A phenylalanine on a strand of the target, a bacterial DUF559 domain-containing protein, offered a nonpolar foothold in a site bordered by charged helices. The binder facing it was a 118-residue nanobody, whose three binding loops are called CDR1, CDR2 and CDR3.

Target sequence: MTQLYNKKSEKEKRRKLRQDIVKAEKIIWDKIRNRQIEDCKFRRQYSVDKFVIDFYNPILKLAIEIDGESHFQEGAAEYDRERQSYIESLGIKFIRFTNNDVYNNLGGVLESIAMKVRELRG

Starting nanobody: ELQLVESGGGLVQAGGSLTVSCAASGFTLSFYNTHWSRQAPGKERELVATINVIGSTKYADTVKGRFTISRDNAKNTLYLQMNSLKPEDTAMYYCAREESSYGDSAYWGQGTQVTVSG

This is the structural model for those sequences.
Amino acid sequence: MTQLYNKKSEKEKRRKLRQDIVKAEKIIWDKIRNRQIEDCKFRRQYSVDKFVIDFYNPILKLAIEIDGESHFQEGAAEYDRERQSYIESLGIKFIRFTNNDVYNNLGGVLESIAMKVRELRG
Amino acid sequence: ELQLVESGGGLVQAGGSLTVSCAASGFTLSFYNTHWSRQAPGKERELVATINVIGSTKYADTVKGRFTISRDNAKNTLYLQMNSLKPEDTAMYYCAREESSYGDSAYWGQGTQVTVSG
């Protein structure tokens, strides 16, 4: 095994991570679109200032995002904290799930979304 | 303003049970990953139990099977039920809200003291 194989393996890990995030987002969209969860309408890829939110309901100000693992880049956690803090300062409620949550406990993810919708409605 | 207020600590006999509570205000607890940590005198703070936004839990090996983390969304309160307590469980117990998905920083409460007499 050579350094070439190690470099190729790292590239494949990053490609797989991007694919897993996109796949998990598609799974969630298929389950929440068309008011399927608590008669709540979500929009995809909603822009807030310079940021894009995966799924958003503007009436409830509820944002949903699917996160991948990001432990290879210094500063990524700080950027993410600042982004979330900014979005929340606009009154937006921000809830995040991981790819693994979606793949291994989709029912729990969907029930959590339903519960959050009910909580925000009163 | 954001607040996390722990309570319910005290003195308990080894083998006994105790529940500590963390009341959150200024934010909705169920929207964040949250956890209990503890710090004994002269030791580093250690993670005890976590509960994420979907309700999945994880425990440190030292407390697994004895402690239970839970969340009451209606009361906006986080709990740690501690059973079969040992003197080595003596510590200041803190609840925390994670500030990011990475779990690398948290907003902390003031702590509640649990003392287990042997």

All structures and outcomes here were model predictions, and experiments might show something different. Residues are numbered sequentially along each chain, not by an antibody scheme.

At the start, CDR2 rested on that phenylalanine, target Phe97. CDR1 met the target helix carrying Lys116 and Glu119, and CDR3 lay along the one carrying Asp80 and Arg81. Every mutation was made in the binder, on the best design so far.

## Variant 1: Phe31Leu + Glu99Arg

The short version for Phe31Leu + Glu99Arg was likely worse binding. In CDR1, Phe31 had nestled against target Lys93, Lys116 and Leu120, while Glu99 in CDR3 touched target Arg81. The variant could not be placed reliably on the target. A smaller nonpolar side chain or a positive charge beside Arg81 could each have hurt, and the starting design was kept.

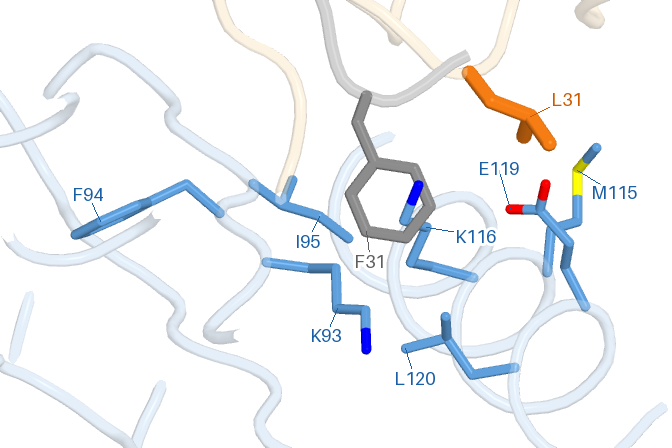
Phe31Leu near target Lys93, Lys116 and Leu120, with the old side chain gray, the new one orange and target residues blue. Each close-up shows one of several predicted models, with close polar atoms joined by dashes; the description keeps to bonds found in a majority of the models.

## Variant 2: Ser101Lys

Engineered into the starting design, Ser101Lys tightened predicted binding. The CDR3 serine had hydrogen-bonded to target Arg96. Lysine lay against target Asp67 and Asp80, forming a salt bridge with the former and a backbone hydrogen bond with the latter. Reaching these acidic residues apparently outweighed the like charge of nearby Arg96. The mutation was carried forward.

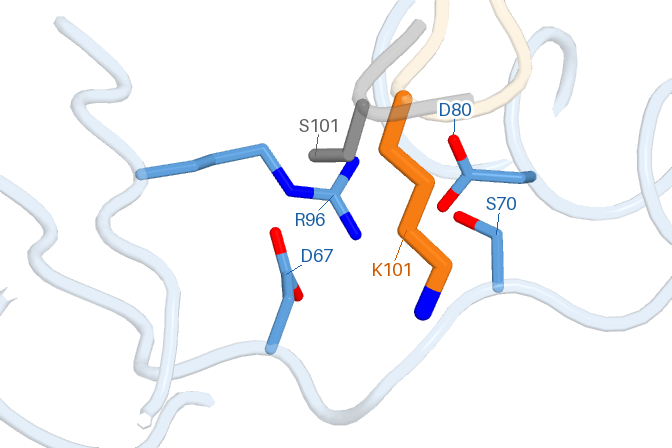
Ser101Lys with target Asp67, Ser70, Asp80 and Arg96.

## Variant 3: Tyr32Phe + Tyr102Val

The Tyr32Phe + Tyr102Val variant was computed to bind far less tightly than the best design so far. Binder Tyr32 had hydrogen-bonded to target Glu88, and binder Tyr102 had covered target Ser70, Ala76, Ala77 and Asp80. No trustworthy pose emerged. One mutation removed a hydroxyl and the other a broad ring, and their costs could not be separated.

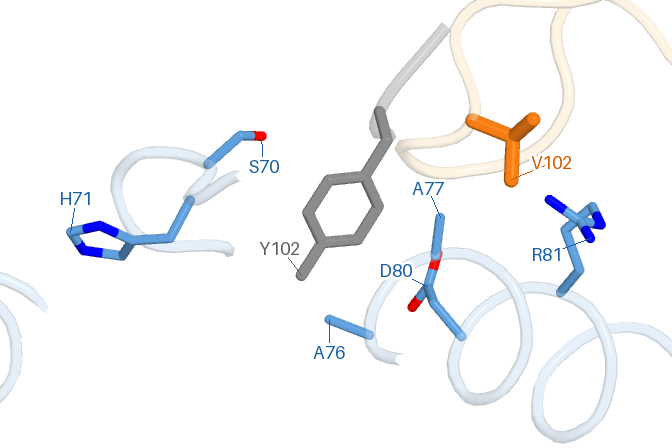
Tyr102Val, laid onto the earlier design's pose, near target Ser70, Ala76, Ala77 and Asp80.

## Variant 4: Ile54Trp

According to the prediction, Ile54Trp made the binder much worse at holding the target. Ile54 in CDR2 had fitted among target Phe97, Asp101, Asn105, Gly108 and Val109. The variant's placement was uncertain, but tryptophan was probably too bulky for that space.

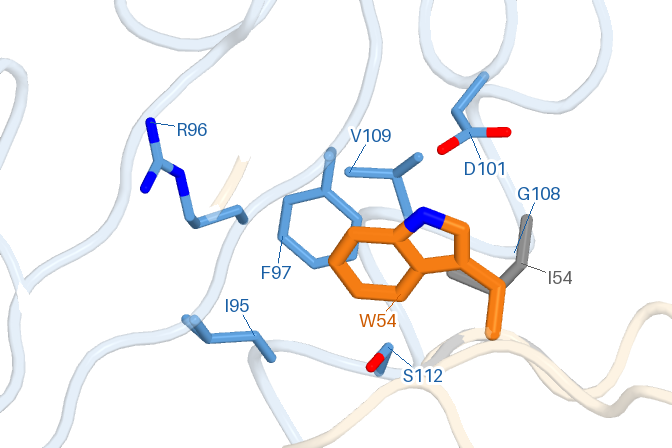
Ile54Trp, superimposed on the earlier design's pose, with target Phe97, Gly108 and Val109.

## Variant 5: Asp104Arg

For Asp104Arg, the verdict was likely much worse binding. Asp104 in CDR3 had formed a salt bridge with target Arg81, and the variant had no dependable pose. Reversing the charge presumably turned attraction into repulsion.

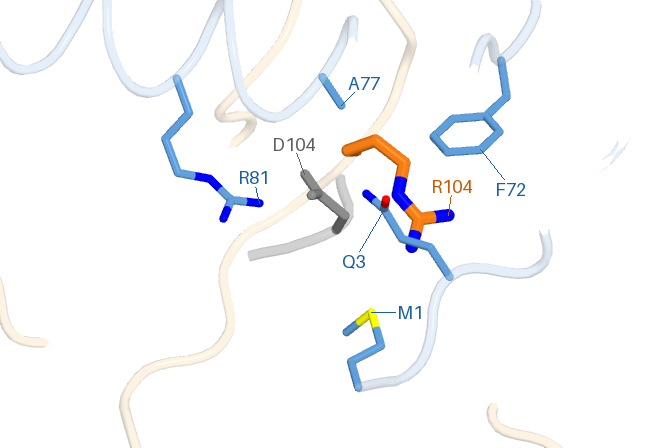
Asp104Arg with target Phe72, Ala77 and Arg81.

## Variant 6: Val53Tyr

Built into the best design so far, Val53Tyr greatly loosened modelled binding. Val53 in CDR2 had touched target Ile95 and Phe97 and made backbone hydrogen bonds to target Ser112 and Lys116. The new arrangement was unresolved. Backbone bonds require a close approach, which a large ring may have prevented.

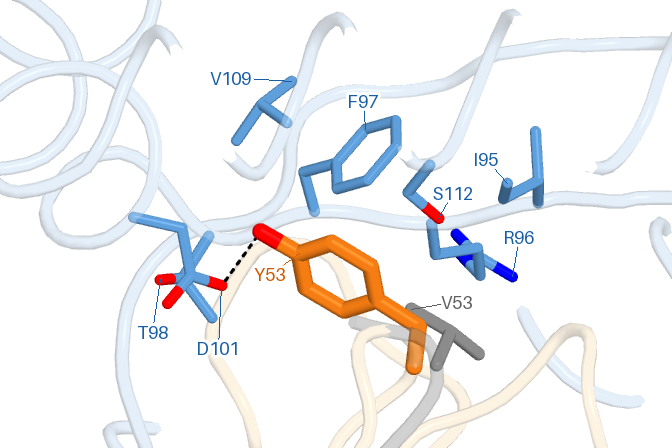
Val53Tyr with target Ile95, Phe97 and Ser112.

## Variant 7: Ile54Val + Lys101Ala

The complex with the Ile54Val + Lys101Ala variant was predicted to be less tight than with the best design so far. Valine shortened the side chain facing target Phe97, and alanine removed the charge that had paired with target Asp67. Either loss could have mattered, and there was no reliable structure to consult.

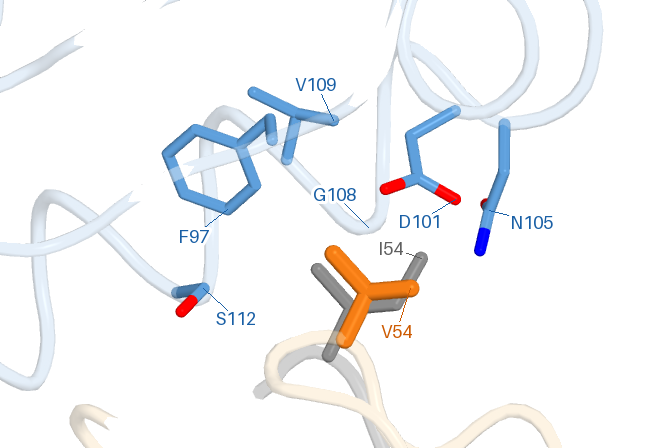
Ile54Val with target Phe97, Asn105 and Val109.

## Variant 8: Lys101Ser + Asp104Arg

By the prediction, Lys101Ser + Asp104Arg left the binder far worse at holding the target. The replaced CDR3 residues had formed salt bridges with target Asp67 and Arg81, respectively. No credible pose was found, but the result fitted earlier ones: serine had been inferior to lysine, and the arginine had been damaging alone.

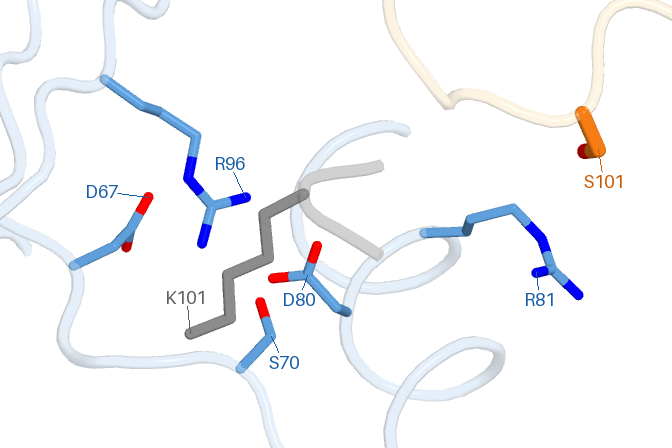
Lys101Ser, laid onto the earlier design's pose, near target Asp67, Asp80 and Arg96.

## Variant 9: Thr28Asn

In short, Thr28Asn meant likely better binding. Thr28 in CDR1 had only grazed target Glu119, whereas asparagine hydrogen-bonded to it. The amide carries its donor farther from the backbone than threonine's hydroxyl, which probably brought the carboxylate within reach. Asn28 joined Lys101 in the best design so far.

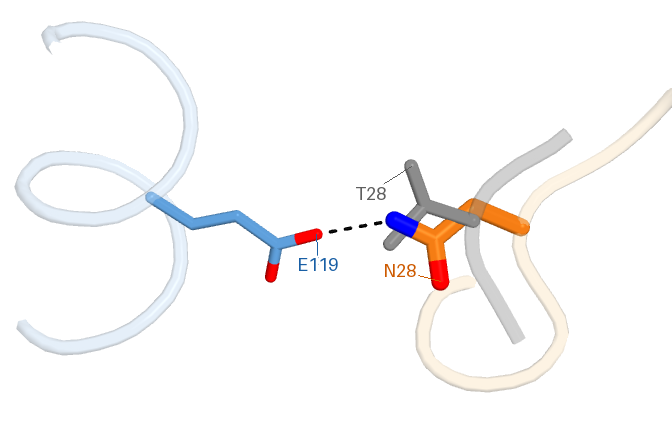
Thr28Asn with target Glu119.

## Variant 10: Asp104Arg

Introduced into this updated design, Asp104Arg sharply weakened predicted binding. It again removed the aspartate paired with target Arg81 and left the pose in doubt. The added hydrogen bond in CDR1 evidently could not offset a charge reversal in CDR3.

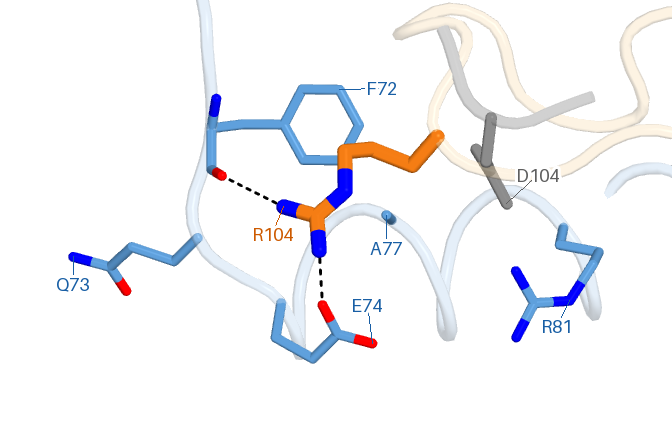
Asp104Arg with target Glu74, Ala77 and Arg81.

## Variant 11: Tyr32Lys + Lys101Thr

The Tyr32Lys + Lys101Thr variant was expected to bind far less tightly than the best design so far. Binder Tyr32 had hydrogen-bonded to target Glu88. Binder Lys101 had still touched target Asp67 and Asp80, although its salt bridge no longer appeared. A lysine near Glu88 might seem attractive, but the variant found no convincing placement. Losing the tyrosine's shape or the reach at position 101 may have been responsible.

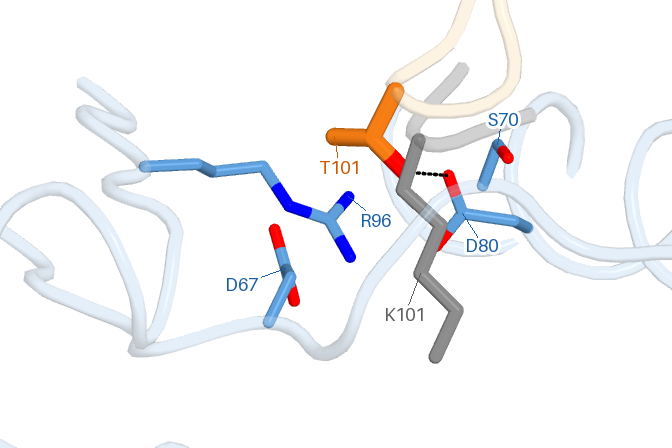
Lys101Thr with target Asp67, Asp80 and Arg96.

## Variant 12: Lys101Ser + Asp104Gly

The prediction had Lys101Ser + Asp104Gly making the binder much worse at holding the target. Gone were the lysine beside target Asp67 and Asp80 and the aspartate paired with target Arg81, and the new contacts were uncertain. No positive charge had been added this time, so lost attraction, or a floppier loop with glycine, seemed enough to do harm.

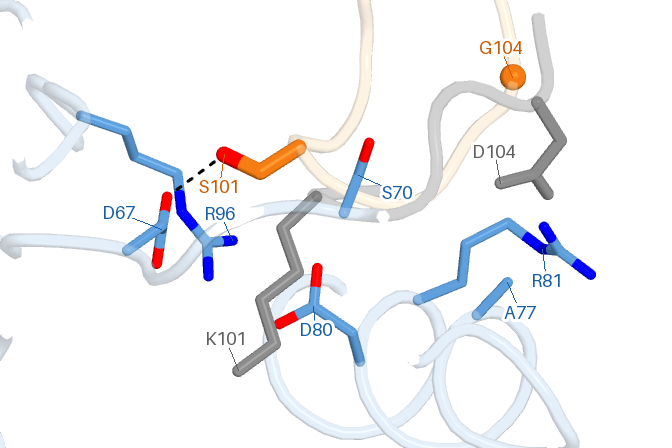
Lys101Ser + Asp104Gly with target Asp67, Asp80 and Arg81.

## Variant 13: Ile54Trp

The short version for Ile54Trp, now alongside binder Asn28, was likely far worse binding. Replacing the isoleucine seated against target Phe97, Gly108 and Val109 again gave no dependable pose. Crowding remained the simplest reading.

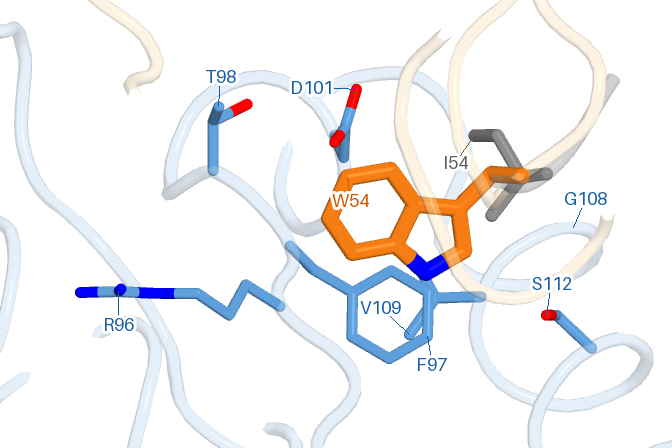
Ile54Trp, overlaid on the earlier design's pose, with target Phe97, Asp101 and Val109.

## Variant 14: Ile54Glu

Placed in the best design so far, Ile54Glu greatly loosened computed binding. The variant could not be positioned with confidence. In the old pose, its carboxylate would have faced nonpolar target Phe97 and Val109 and acidic target Asp101, probably a poor exchange for the water it had to shed.

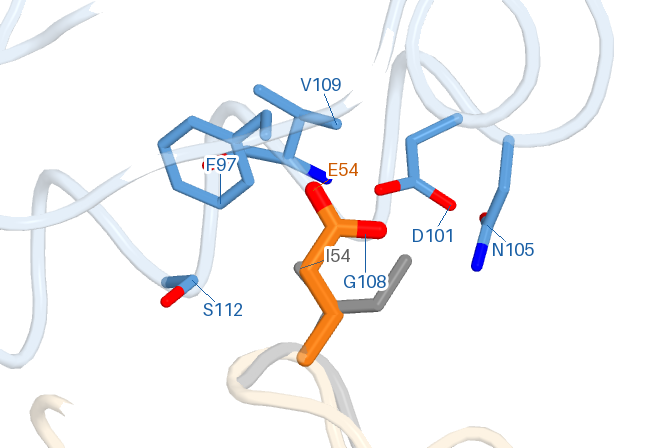
Ile54Glu, laid onto the earlier design's pose, near target Phe97, Asp101 and Val109.

## Variant 15: Ile54Leu + Ser56Ile

The modelled complex with Ile54Leu + Ser56Ile held together less tightly than that of the best design so far. Leucine kept contact with target Phe97, Asp101 and Val109 but lost Asn105 and Gly108. Position 56 in CDR2 merely brushed target Asn105 with either side chain. Elsewhere, binder Phe31 gained contact with target Leu62, and binder Ser100 lost target Asp80. The larger residue at 56 thus seemed to add little, though the blame could not be divided from this variant alone.

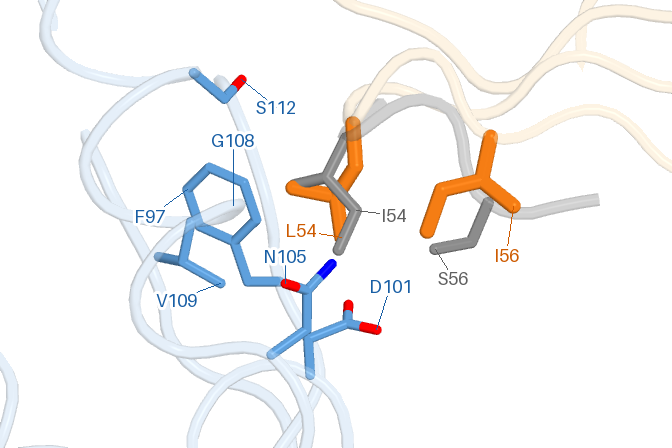
Ile54Leu + Ser56Ile with target Phe97, Asn105 and Gly108.

## Variant 16: Asn28Leu + Phe31Leu

According to the prediction, Asn28Leu + Phe31Leu made the binder far worse at gripping the target. Leucine could not reproduce the asparagine's hydrogen bond to target Glu119, and it offered less surface than phenylalanine to target Lys93, Lys116 and Leu120. The pose was unreliable. Both variants containing Phe31Leu had now fared poorly, but neither isolated it.

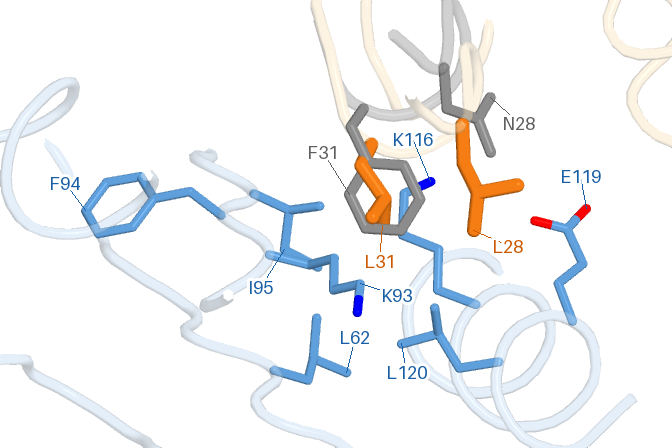
Asn28Leu + Phe31Leu with target Lys93, Lys116, Glu119 and Leu120.

## Variant 17: Ile54Val

For Ile54Val alone, the upshot was likely much worse binding. Valine retained target Phe97, Asp101, Gly108 and Val109 but no longer reached Asn105. In CDR3, Glu99 and Ser100 also lost contact with target Arg81 and Asp80, respectively, suggesting that removing one carbon had shifted the binder's seating. The contacts did not explain why the drop was steeper than in variant 7.

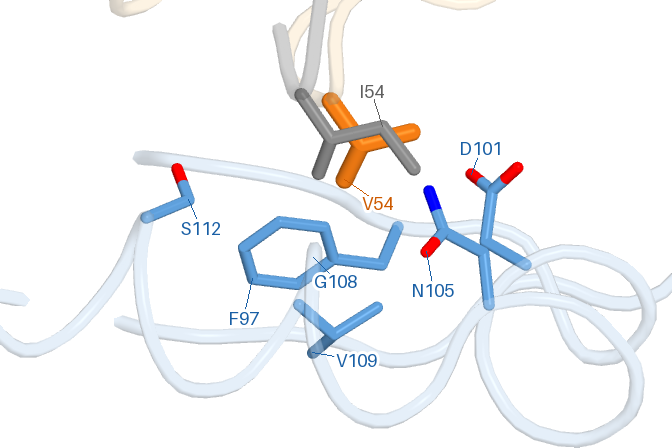
Ile54Val with target Phe97, Asp101, Asn105 and Gly108.

## Variant 18: Ser30Trp + Glu99Gln

Engineered into the best design so far, Ser30Trp + Glu99Gln tightened predicted binding. In CDR1, tryptophan kept the serine's backbone hydrogen bond to target Lys116 and added packing against target Met115 and Glu119. In CDR3, glutamine kept the glutamate's contact with target Arg81, touched target Gln84 and hydrogen-bonded to target Ser85 and Glu88.

Other contacts shifted too. Binder Arg97 gained a salt bridge with target Glu88, and binder Phe31 reached target Ile95. Binder Val53 let go of Ile95 while making a backbone hydrogen bond to target Lys116, and binder Lys101 no longer sat close to target Arg96.

The ring plausibly buried more surface, while a neutral amide could donate hydrogen bonds where a carboxylate could not. Neither mutation was tested alone, and both were carried forward.

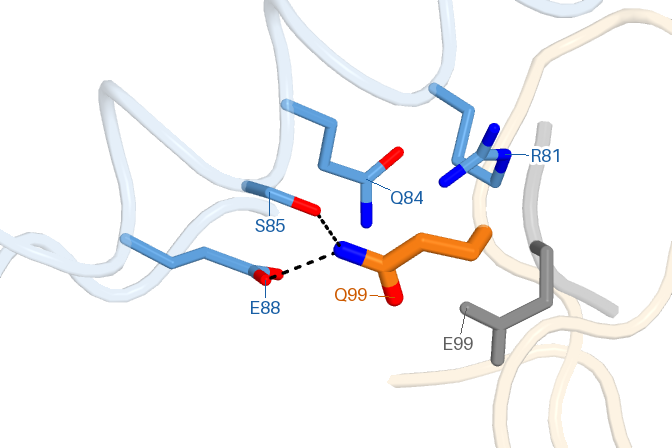
Glu99Gln with target Arg81, Gln84, Ser85 and Glu88.

## Variant 19: Ile54Leu

The Ile54Leu variant was predicted to bind about as tightly as the best design so far. Leucine again held target Phe97, Asp101 and Val109 while losing Asn105 and Gly108, and binder Val53 lost its backbone hydrogen bonds to target Ser112 and Lys116. Why these losses cost so little was unclear, though keeping the same nonpolar volume may have helped. Isoleucine was retained.

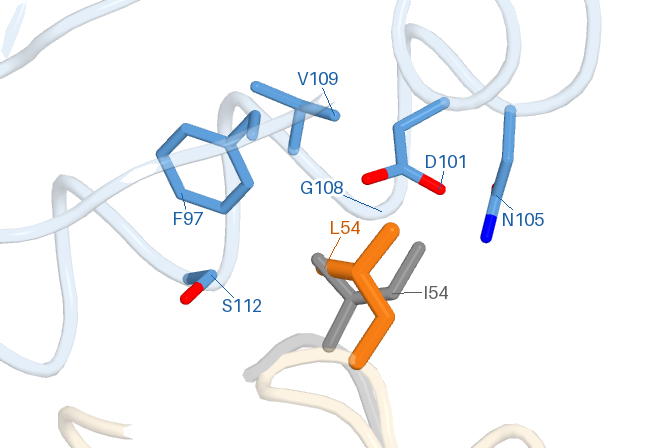
Ile54Leu with target Phe97, Asp101, Val109 and Ser112.

## The final design and the target's preferences

The overall best was variant 18, carrying Thr28Asn + Ser30Trp + Glu99Gln + Ser101Lys. It was predicted to bind far better than the start, with moderate confidence in the modelled interface.

Final nanobody: ELQLVESGGGLVQAGGSLTVSCAASGFNLWFYNTHWSRQAPGKERELVATINVIGSTKYADTVKGRFTISRDNAKNTLYLQMNSLKPEDTAMYYCAREQSKYGDSAYWGQGTQVTVSG

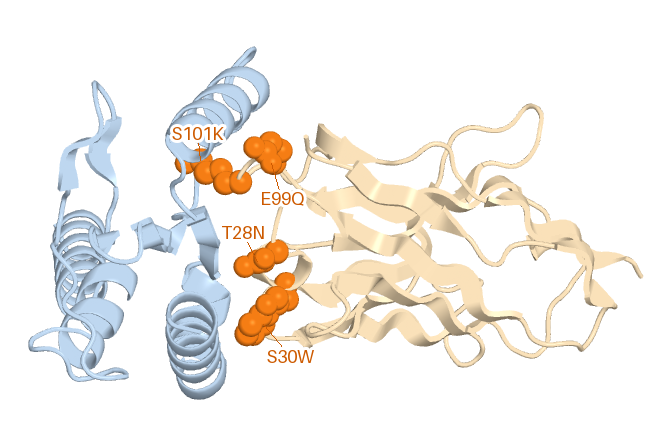
The whole final complex, with the target pale blue, the binder pale orange and side chains that differ from the start as orange spheres.

In CDR2, the predictions favored a close nonpolar fit against target Phe97. Binder position 54 suited isoleucine, with leucine tolerated in the final design, and position 53 suited compact valine.

In CDR3, they favored polar complementarity: Asp104 opposite target Arg81, and a long, positive Lys101 toward target Asp67 and Asp80. In CDR1, they favored a hydrogen-bond donor, Asn28, that reached target Glu119. Binder Trp30 by target Met115 and binder Gln99 by target Ser85 and Glu88 were favored as a pair. The binder's aromatic Phe31, Tyr32 and Tyr102 looked worth keeping, although each was changed only alongside another mutation.

The predictions argued most clearly against large rings at binder positions 53 and 54, a shorter or acidic side chain at 54, and a positive charge at 104.